Scientist: The target is the anti-sigma F factor antagonist from Pasteuria, and the binder is a nanobody.

Target sequence: MSLQFQMCVLQHVLVVRLSGELDHHTGKKLREVVDDALAKGEISDVVFNMEELTFMDSSGLGVMLGRYRRITKNGGRLIFCSVQPAILRLMEMVGLCKLATLYDSERIAVASCEVAS

Starting nanobody: EVQLVESGGRLVRTGGSLRLSCAASGYTDGTYIAGWFRQAPGKEREVVAAINLSSGAGWYADSVKGRFTISRDNAKNTVYLQMNSLKPEDTAVYYCARGPLVDLGDLEESNFDYWGQGTQVTVSS

Structure prediction before any mutation:
Amino acid sequence: MSLQFQMCVLQHVLVVRLSGELDHHTGKKLREVVDDALAKGEISDVVFNMEELTFMDSSGLGVMLGRYRRITKNGGRLIFCSVQPAILRLMEMVGLCKLATLYDSERIAVASCEVAS
Amino acid sequence: EVQLVESGGRLVRTGGSLRLSCAASGYTDGTYIAGWFRQAPGKEREVVAAINLSSGAGWYADSVKGRFTISRDNAKNTVYLQMNSLKPEDTAVYYCARGPLVDLGDLEESNFDYWGQGTQVTVSS
């Protein structure tokens, strides 16, 4: 299993675009790079673009929940976009959809961060 | 409500092995993570190992890596801690605990909602 990701910063929003599969092993690197970006203190909101994420298990979901808690502790928001149906069902089952906001596209997700500031 | 019962704690010699068991009963929906904590006399309780019950992924404190193995038997609703190469420093009351889905890389005691009563492990020289 492999995971690729691209990251960019738009003012105070970190956009993370995921491709491939997110599990316990691939999630370790994601945790590290997101936490490093957050530690620099310039990021308030994080957008995960899930369009090309084709698999996620409960360990990968745990990594996402950990980022949710870290981001919200600092007053920010965790946002998801373009989530594929099978992954959406997993997120619904564990209650993540009640905690984070989901949008259909990255453009809408990023725009929501600028309005809500 | 989930009830957790630990068993298997006893006196063992340095270098010995011991397996702890934690049987869960009651309503276990929503308990995705199981963990083992320990508390030595005069010290704070610390997480030793944890497992994601759905994926089987495990996490270990540095002090026990390579010596301890956490595992699960979901059919028996039981979690195990295999402890090998035991040292006097491993002497403690060991507690099992369960809680909601969390990142195994960011474990805290407050993540766990249900706790066992503890089982004493004593490692002698």
């Amino acid at each position: 299993m492999s995971l690729q990701f691209q990251m960019c910063v738009l003012q105070h929003v970190l956009v993370v675009r995921l491709s491939g599969e997110l599990d316990h092993h691939t999630g370790k690197k994601l945790r590290e790079v997101v936490d490093d970006a957050l530690a620099k203190g310039e990021i308030s909101d994080v957008v995960f673009n899930m369009e090309e994420l084709t698999f996620m298990d409960s360990s990968g979901l745990g990594v996402m929940l950990g980022r949710y808690r870290r981001i919200t502790k600092n007053g920010g928001r965790l946002i998801f976009c373009s989530v594929q149906p099978a992954i959406l069902r997993l997120m619904e089952m564990v209650g993540l959809c009640k905690l984070a906001t989901l949008y259909d596209s990255e453009r809408i997700a990023v725009a929501s961060c600028e309005v809500a500031s | 409500e989930v009830q957790l019962v630990e068993s298997g704690g006893r006196l063992v010699r340095t270098g010995g092995s011991l397996r702890l068991s934690c049987a869960a009963s009651g309503y276990t929906d929503g308990t995705y993570i199981a963990g083992w904590f320990r508390q030595a006399p005069g010290k704070e309780r610390e997480v030793v190992a944890a497992i994601n019950l759905s994926s089987g992924a495990g996490w270990y404190a540095d002090s026990v890596k390579g010596r301890f193995t956490i595992s699960r038997d979901n059919a028996k609703n039981t979690v195990y801690l295999q402890m090998n190469s035991l040292k006097p420093e491993d002497t403690a009351v060991y507690y099992c605990a369960r809680g909601p889905l969390v990142d195994l890389g960011d474990l805290e005691e407050s993540n766990f909602d249900y706790w066992g009563q503890g089982t004493q492990v004593t490692v002698s020289s």

Where is the site?

Colleague: On a mostly helical surface of the target. All structures and binding changes here are computed predictions, not laboratory measurements. Numbering runs sequentially along each chain, without an antibody scheme.

Scientist: What does N52D with N111D do to the binder's affinity?

Colleague: Raises it greatly, by prediction. In CDR2, D52 keeps the hydrogen bond to target S58 and adds bonds to S59. In CDR3, D111 turns a glancing contact with target R69 into a salt bridge, and binder E108 gains one there too, though binder D106 loses its bridge to target R67. Either mutation could be responsible, and both enter the running best.

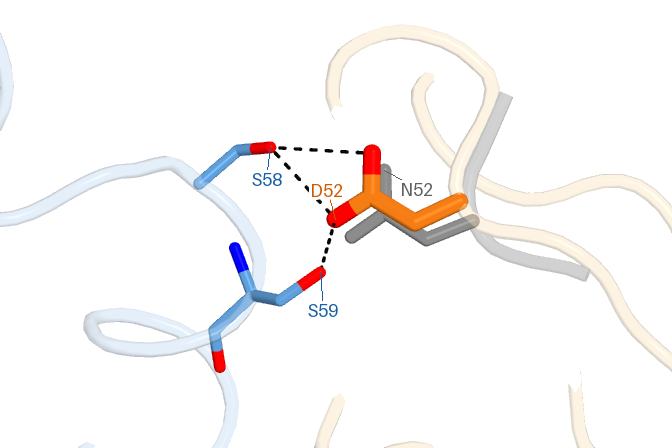
N52D beside target S58 and S59, with the old side chain gray, the new orange and target residues blue. Each close-up shows one of several predicted models, with close polar atoms joined by dashes; the text follows the consensus of the predictions, so the two can differ.

Scientist: Summarise the binding consequence of G58E with D111G.

Colleague: Greatly reduced predicted binding, with no reliable pose. Glycine cannot keep the bridge to target R69, and glutamate may crowd target H24, which binder G58 only brushes. Their effects can't be separated.

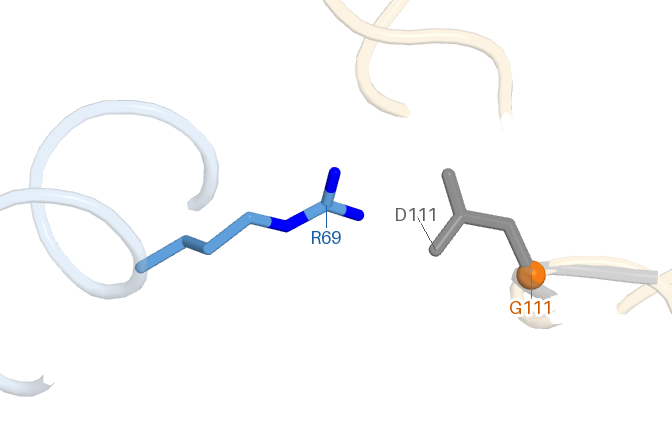
D111G near target R69, laid onto the earlier pose.

Scientist: Before I order S55N with V102F, does it hurt binding?

Colleague: No, it's predicted to help. N55 hydrogen-bonds to target S58 as well as S59. Where valine grazes target G62 and R69, F102 rests against L65, G66 and R69, plausibly because a broad ring covers more helix. Despite a few contacts lost elsewhere, this pair joins the running best.

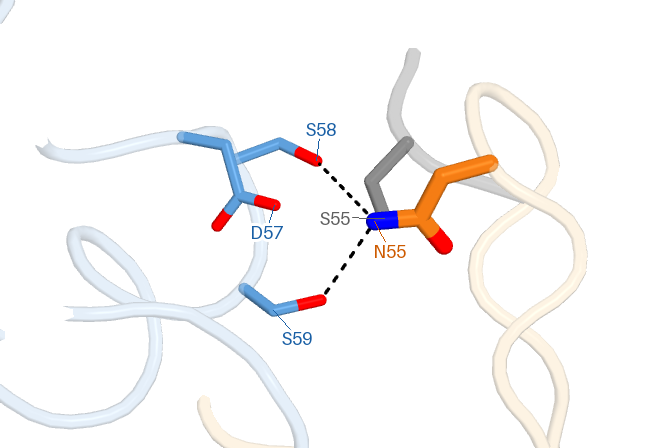
S55N beside target D57, S58 and S59.

Scientist: What's the verdict on L104F with E108Y?

Colleague: Unfavourable, with much weaker predicted binding and no dependable pose. Binder L104 has no lasting target contact, but E108 forms salt bridges with target R69 and K73. Losing that charge is a likely cause, though F104 may contribute.

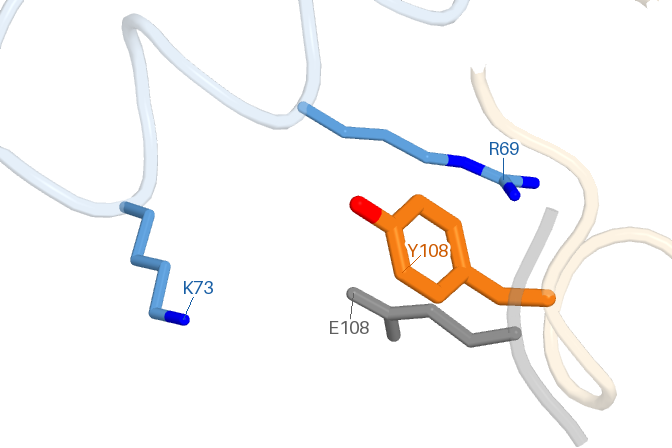
E108Y beside target R69 and K73.

Scientist: What does D103I do to affinity?

Colleague: Lowers it sharply in the prediction, leaving the pose uncertain. D103 bridges target R31 and R67, lies against G62, V63 and G66, and shares a backbone hydrogen bond with G62. Hydrophobic isoleucine presumably fits poorly between two arginines.

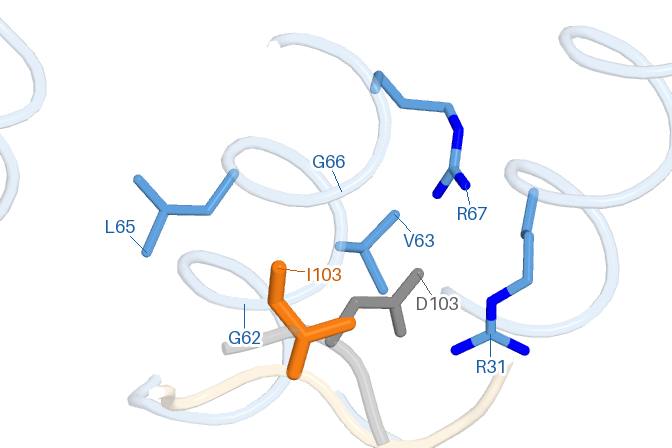
D103I on the earlier pose, near target R31, G62 and R67.

Scientist: Sum up F102I with E108R.

Colleague: Much reduced binding is expected, and no convincing pose emerges. The ring against target L65, G66 and R69 goes, while a positive charge replaces the partner of R69 and K73. Either could hurt.

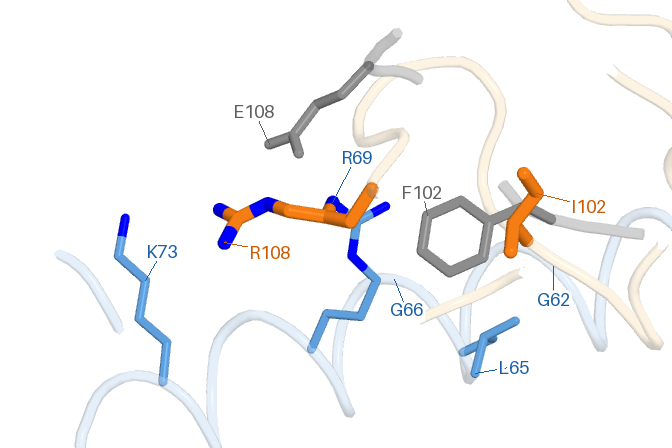
F102I and E108R near target L65, G66, R69 and K73.

Scientist: Before E108D goes on the order sheet, does it hurt?

Colleague: Yes, predicted binding suffers badly, with no trustworthy pose. Aspartate keeps the charge but is one carbon shorter, which suggests glutamate's reach matters for lying along target R69 and pairing with it and K73.

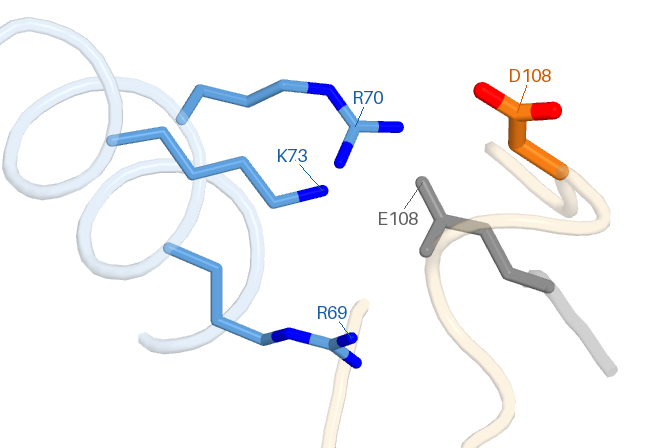
E108D beside target R69, R70 and K73.

Scientist: And the verdict on F102I alone?

Colleague: Very unfavourable for modelled binding. Isoleucine merely skims target G62, giving up the ring's contacts with L65, G66 and R69. A new bridge from binder D106 to target R69 doesn't compensate.

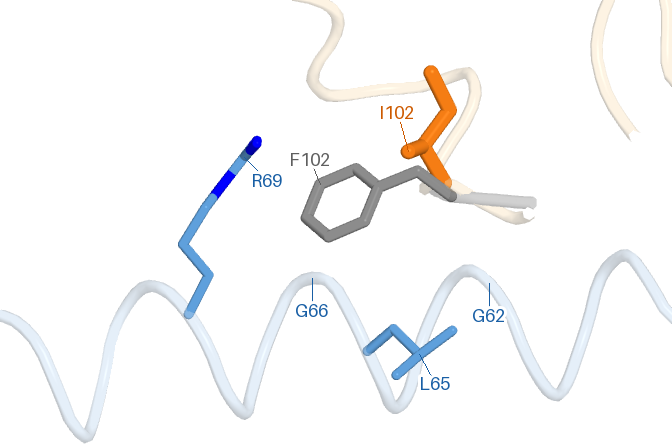
F102I beside target G62, L65, G66 and R69.

Scientist: What does T31L do to affinity?

Colleague: Raises it, by prediction. In CDR1, threonine has no stable target contact, whereas leucine meets target M93. Pairing two hydrophobic side chains apparently outweighs losing the D52 bond to target S59 and the L101 contact with target V94. This mutant becomes the running best.

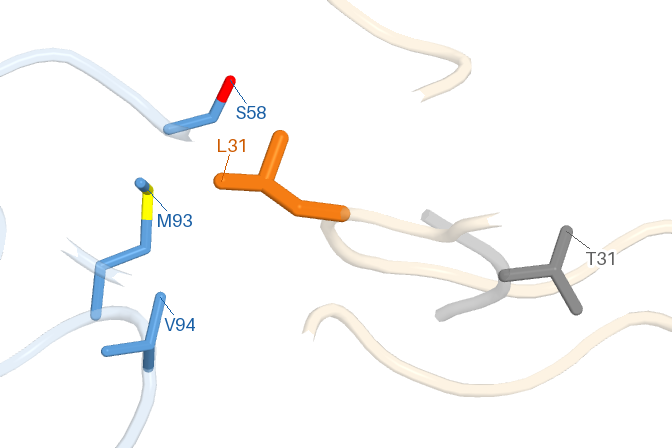
T31L near target S58, M93 and V94, with the old binder laid onto the new pose.

Scientist: Summarise the consequence of N55F with E108D.

Colleague: Greatly reduced predicted binding, without a settled pose. Phenylalanine cannot make asparagine's hydrogen bonds to target S58 and S59, and aspartate shortens the reach to R69. E108D is already damaging alone, so the cost of N55F is unclear.

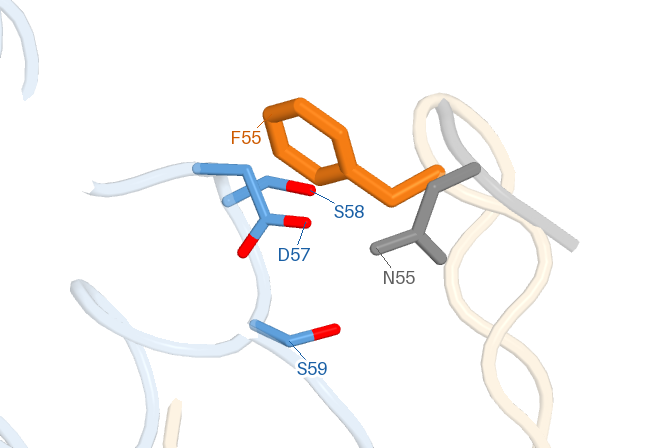
N55F on the earlier pose, beside target D57, S58 and S59.

Scientist: If I order L101G, does binding suffer?

Colleague: Yes, severely in the prediction, and the binder's placement becomes uncertain. L101 nestles against target S58, L61 and L65. Glycine removes that hydrophobic bulk and may also loosen CDR3.

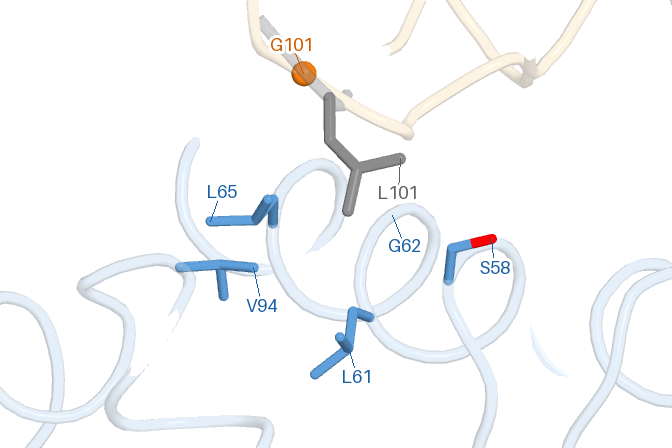
L101G on the earlier pose, near target S58, L61 and L65.

Scientist: What's the verdict on D103Q with G105Y?

Colleague: Unfavourable, with far weaker expected binding and no reliable pose. Glutamine is polar but neutral, so like isoleucine it cannot form the salt bridges to target R31 and R67. Tyrosine may also crowd the spot where binder G105 brushes target R31.

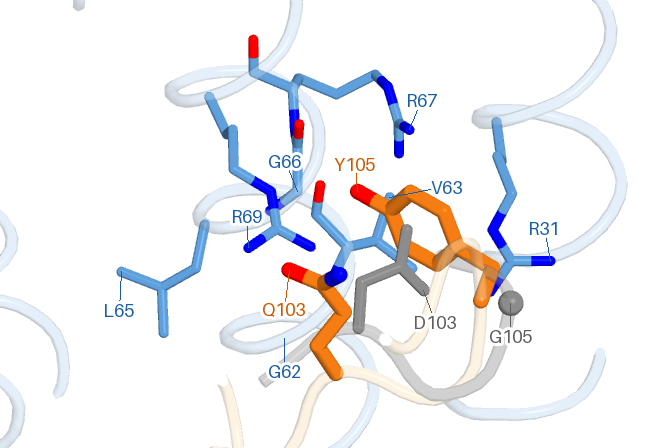
D103Q and G105Y on the earlier pose, near target R31, G62 and R67.

Scientist: What does L107F with D111N do to affinity?

Colleague: Lowers it, as modelled. N111 only grazes target R69 where aspartate forms a salt bridge, and F107 loses leucine's faint touch on that arginine. Binder F102 also slips off target L65 and G66. The missing charge is a plausible cause, but it isn't isolated.

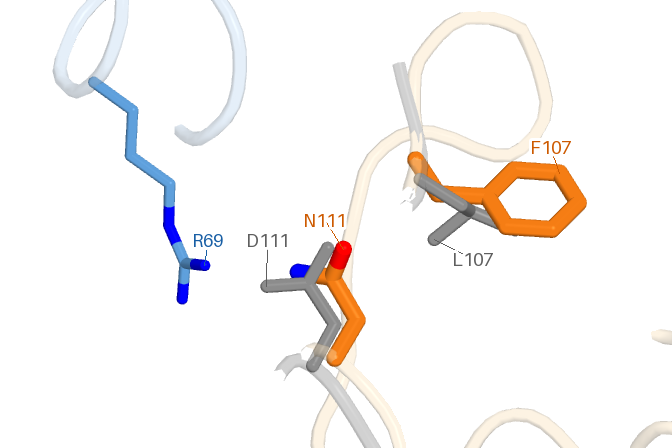
D111N and L107F beside target R69.

Scientist: Summarise the effect of F102L.

Colleague: Much reduced predicted binding. Leucine still meets target L65 and R69 but misses G66, while binder D106 and E108 lose their bridges to target R67 and R69, respectively. Glycine leaves the helix backbone exposed, and a flat ring probably covers it better.

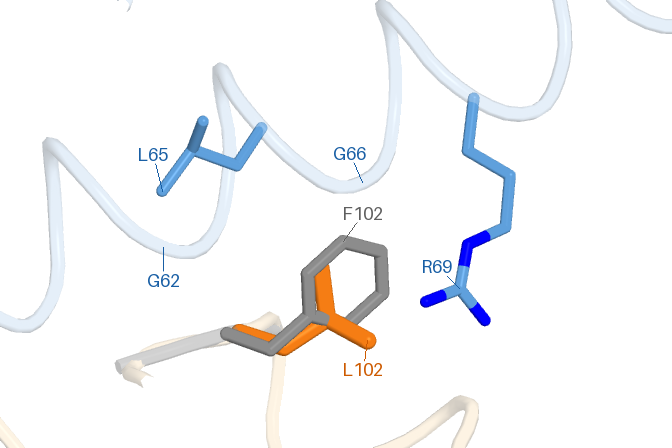
F102L beside target G62, L65, G66 and R69.

Scientist: Before I order L31G, does it hurt?

Colleague: Yes, computed binding suffers heavily. The contact with target M93 disappears and nothing replaces it. Threonine also makes no stable contact and trails leucine, so hydrophobic reach seems to matter.

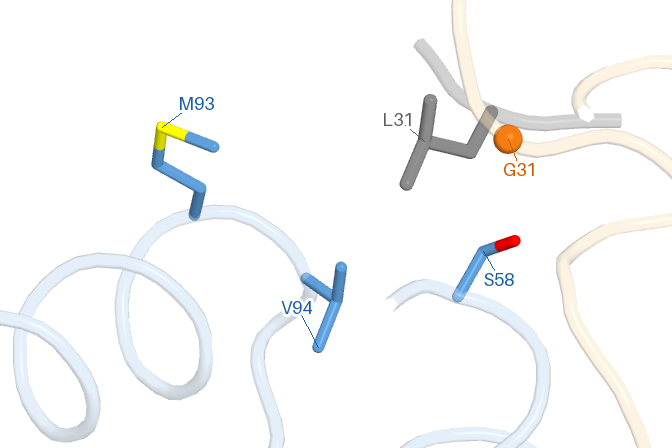
L31G near target S58, M93 and V94.

Scientist: Your verdict on D106Q?

Colleague: Unfavourable, with weaker predicted binding. Salt bridges to target R67 and R70 give way to a hydrogen bond with R67, while the backbone bond to R69 stays. Binder D103 and E108 also lose some contacts. A neutral amide seems only a partial substitute for the charge.

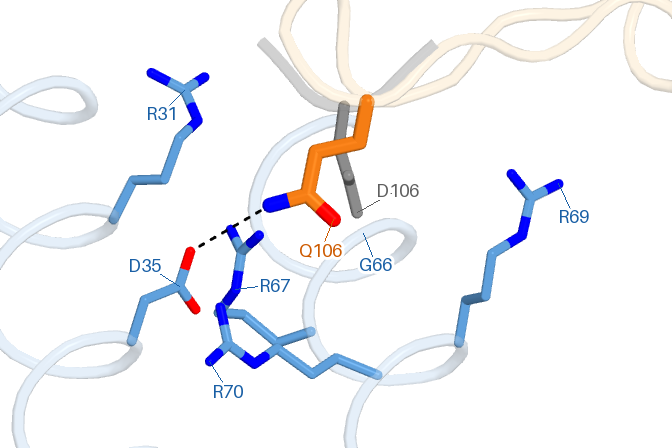
D106Q beside target R67, R69 and R70.

Scientist: What does L101I with F102V do to affinity?

Colleague: Lowers it greatly, by prediction. I101 keeps target S58 but trades L61 and L65 for V94, and V102 only skims G62 and R69. Both new side chains branch close to the backbone, which may keep them from reaching target L65.

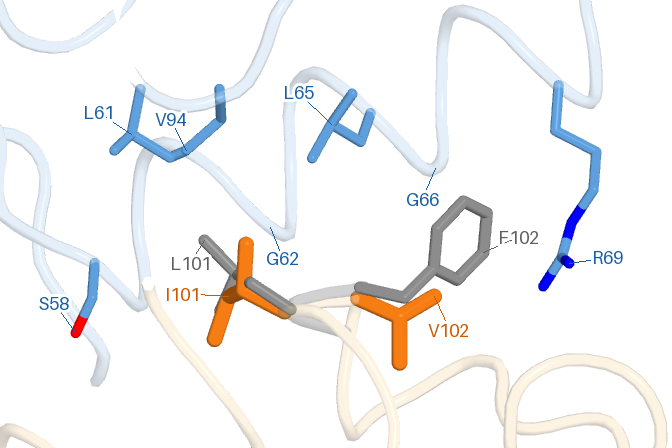
L101I and F102V near target L61, L65, R69 and V94.

Scientist: Which design comes out best overall?

Colleague: The one carrying T31L, N52D, S55N, V102F and N111D. It is predicted to bind far better than the start, with a confidently modelled interface.

Final sequence: EVQLVESGGRLVRTGGSLRLSCAASGYTDGLYIAGWFRQAPGKEREVVAAIDLSNGAGWYADSVKGRFTISRDNAKNTVYLQMNSLKPEDTAVYYCARGPLFDLGDLEESDFDYWGQGTQVTVSS

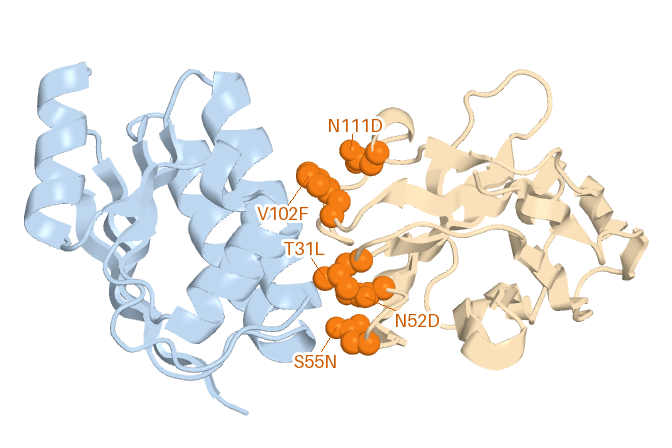
The final complex, with the target pale blue, the binder pale orange and side chains that differ from the start as orange spheres.

Scientist: So what does this target want from a binder?

Colleague: The predictions favour an acidic CDR3 facing the target's arginines: D103 for R31 and R67, D106 for R67 and R70, and E108 and D111 for R69. They also favour hydrophobic cover, with binder L101 on target L61 and L65, the F102 ring across target L65, G66 and R69, and binder L31 on target M93. In CDR2, polar D52, S54 and N55 hydrogen-bond to the target's S58 and S59 patch, though no mutant isolates their contributions.

They argue against neutralising the CDR3 acids or trimming those leucines to glycine. Even conservative-looking swaps such as E108D and F102L are predicted to cost heavily, so length and shape appear to matter alongside charge and hydrophobicity.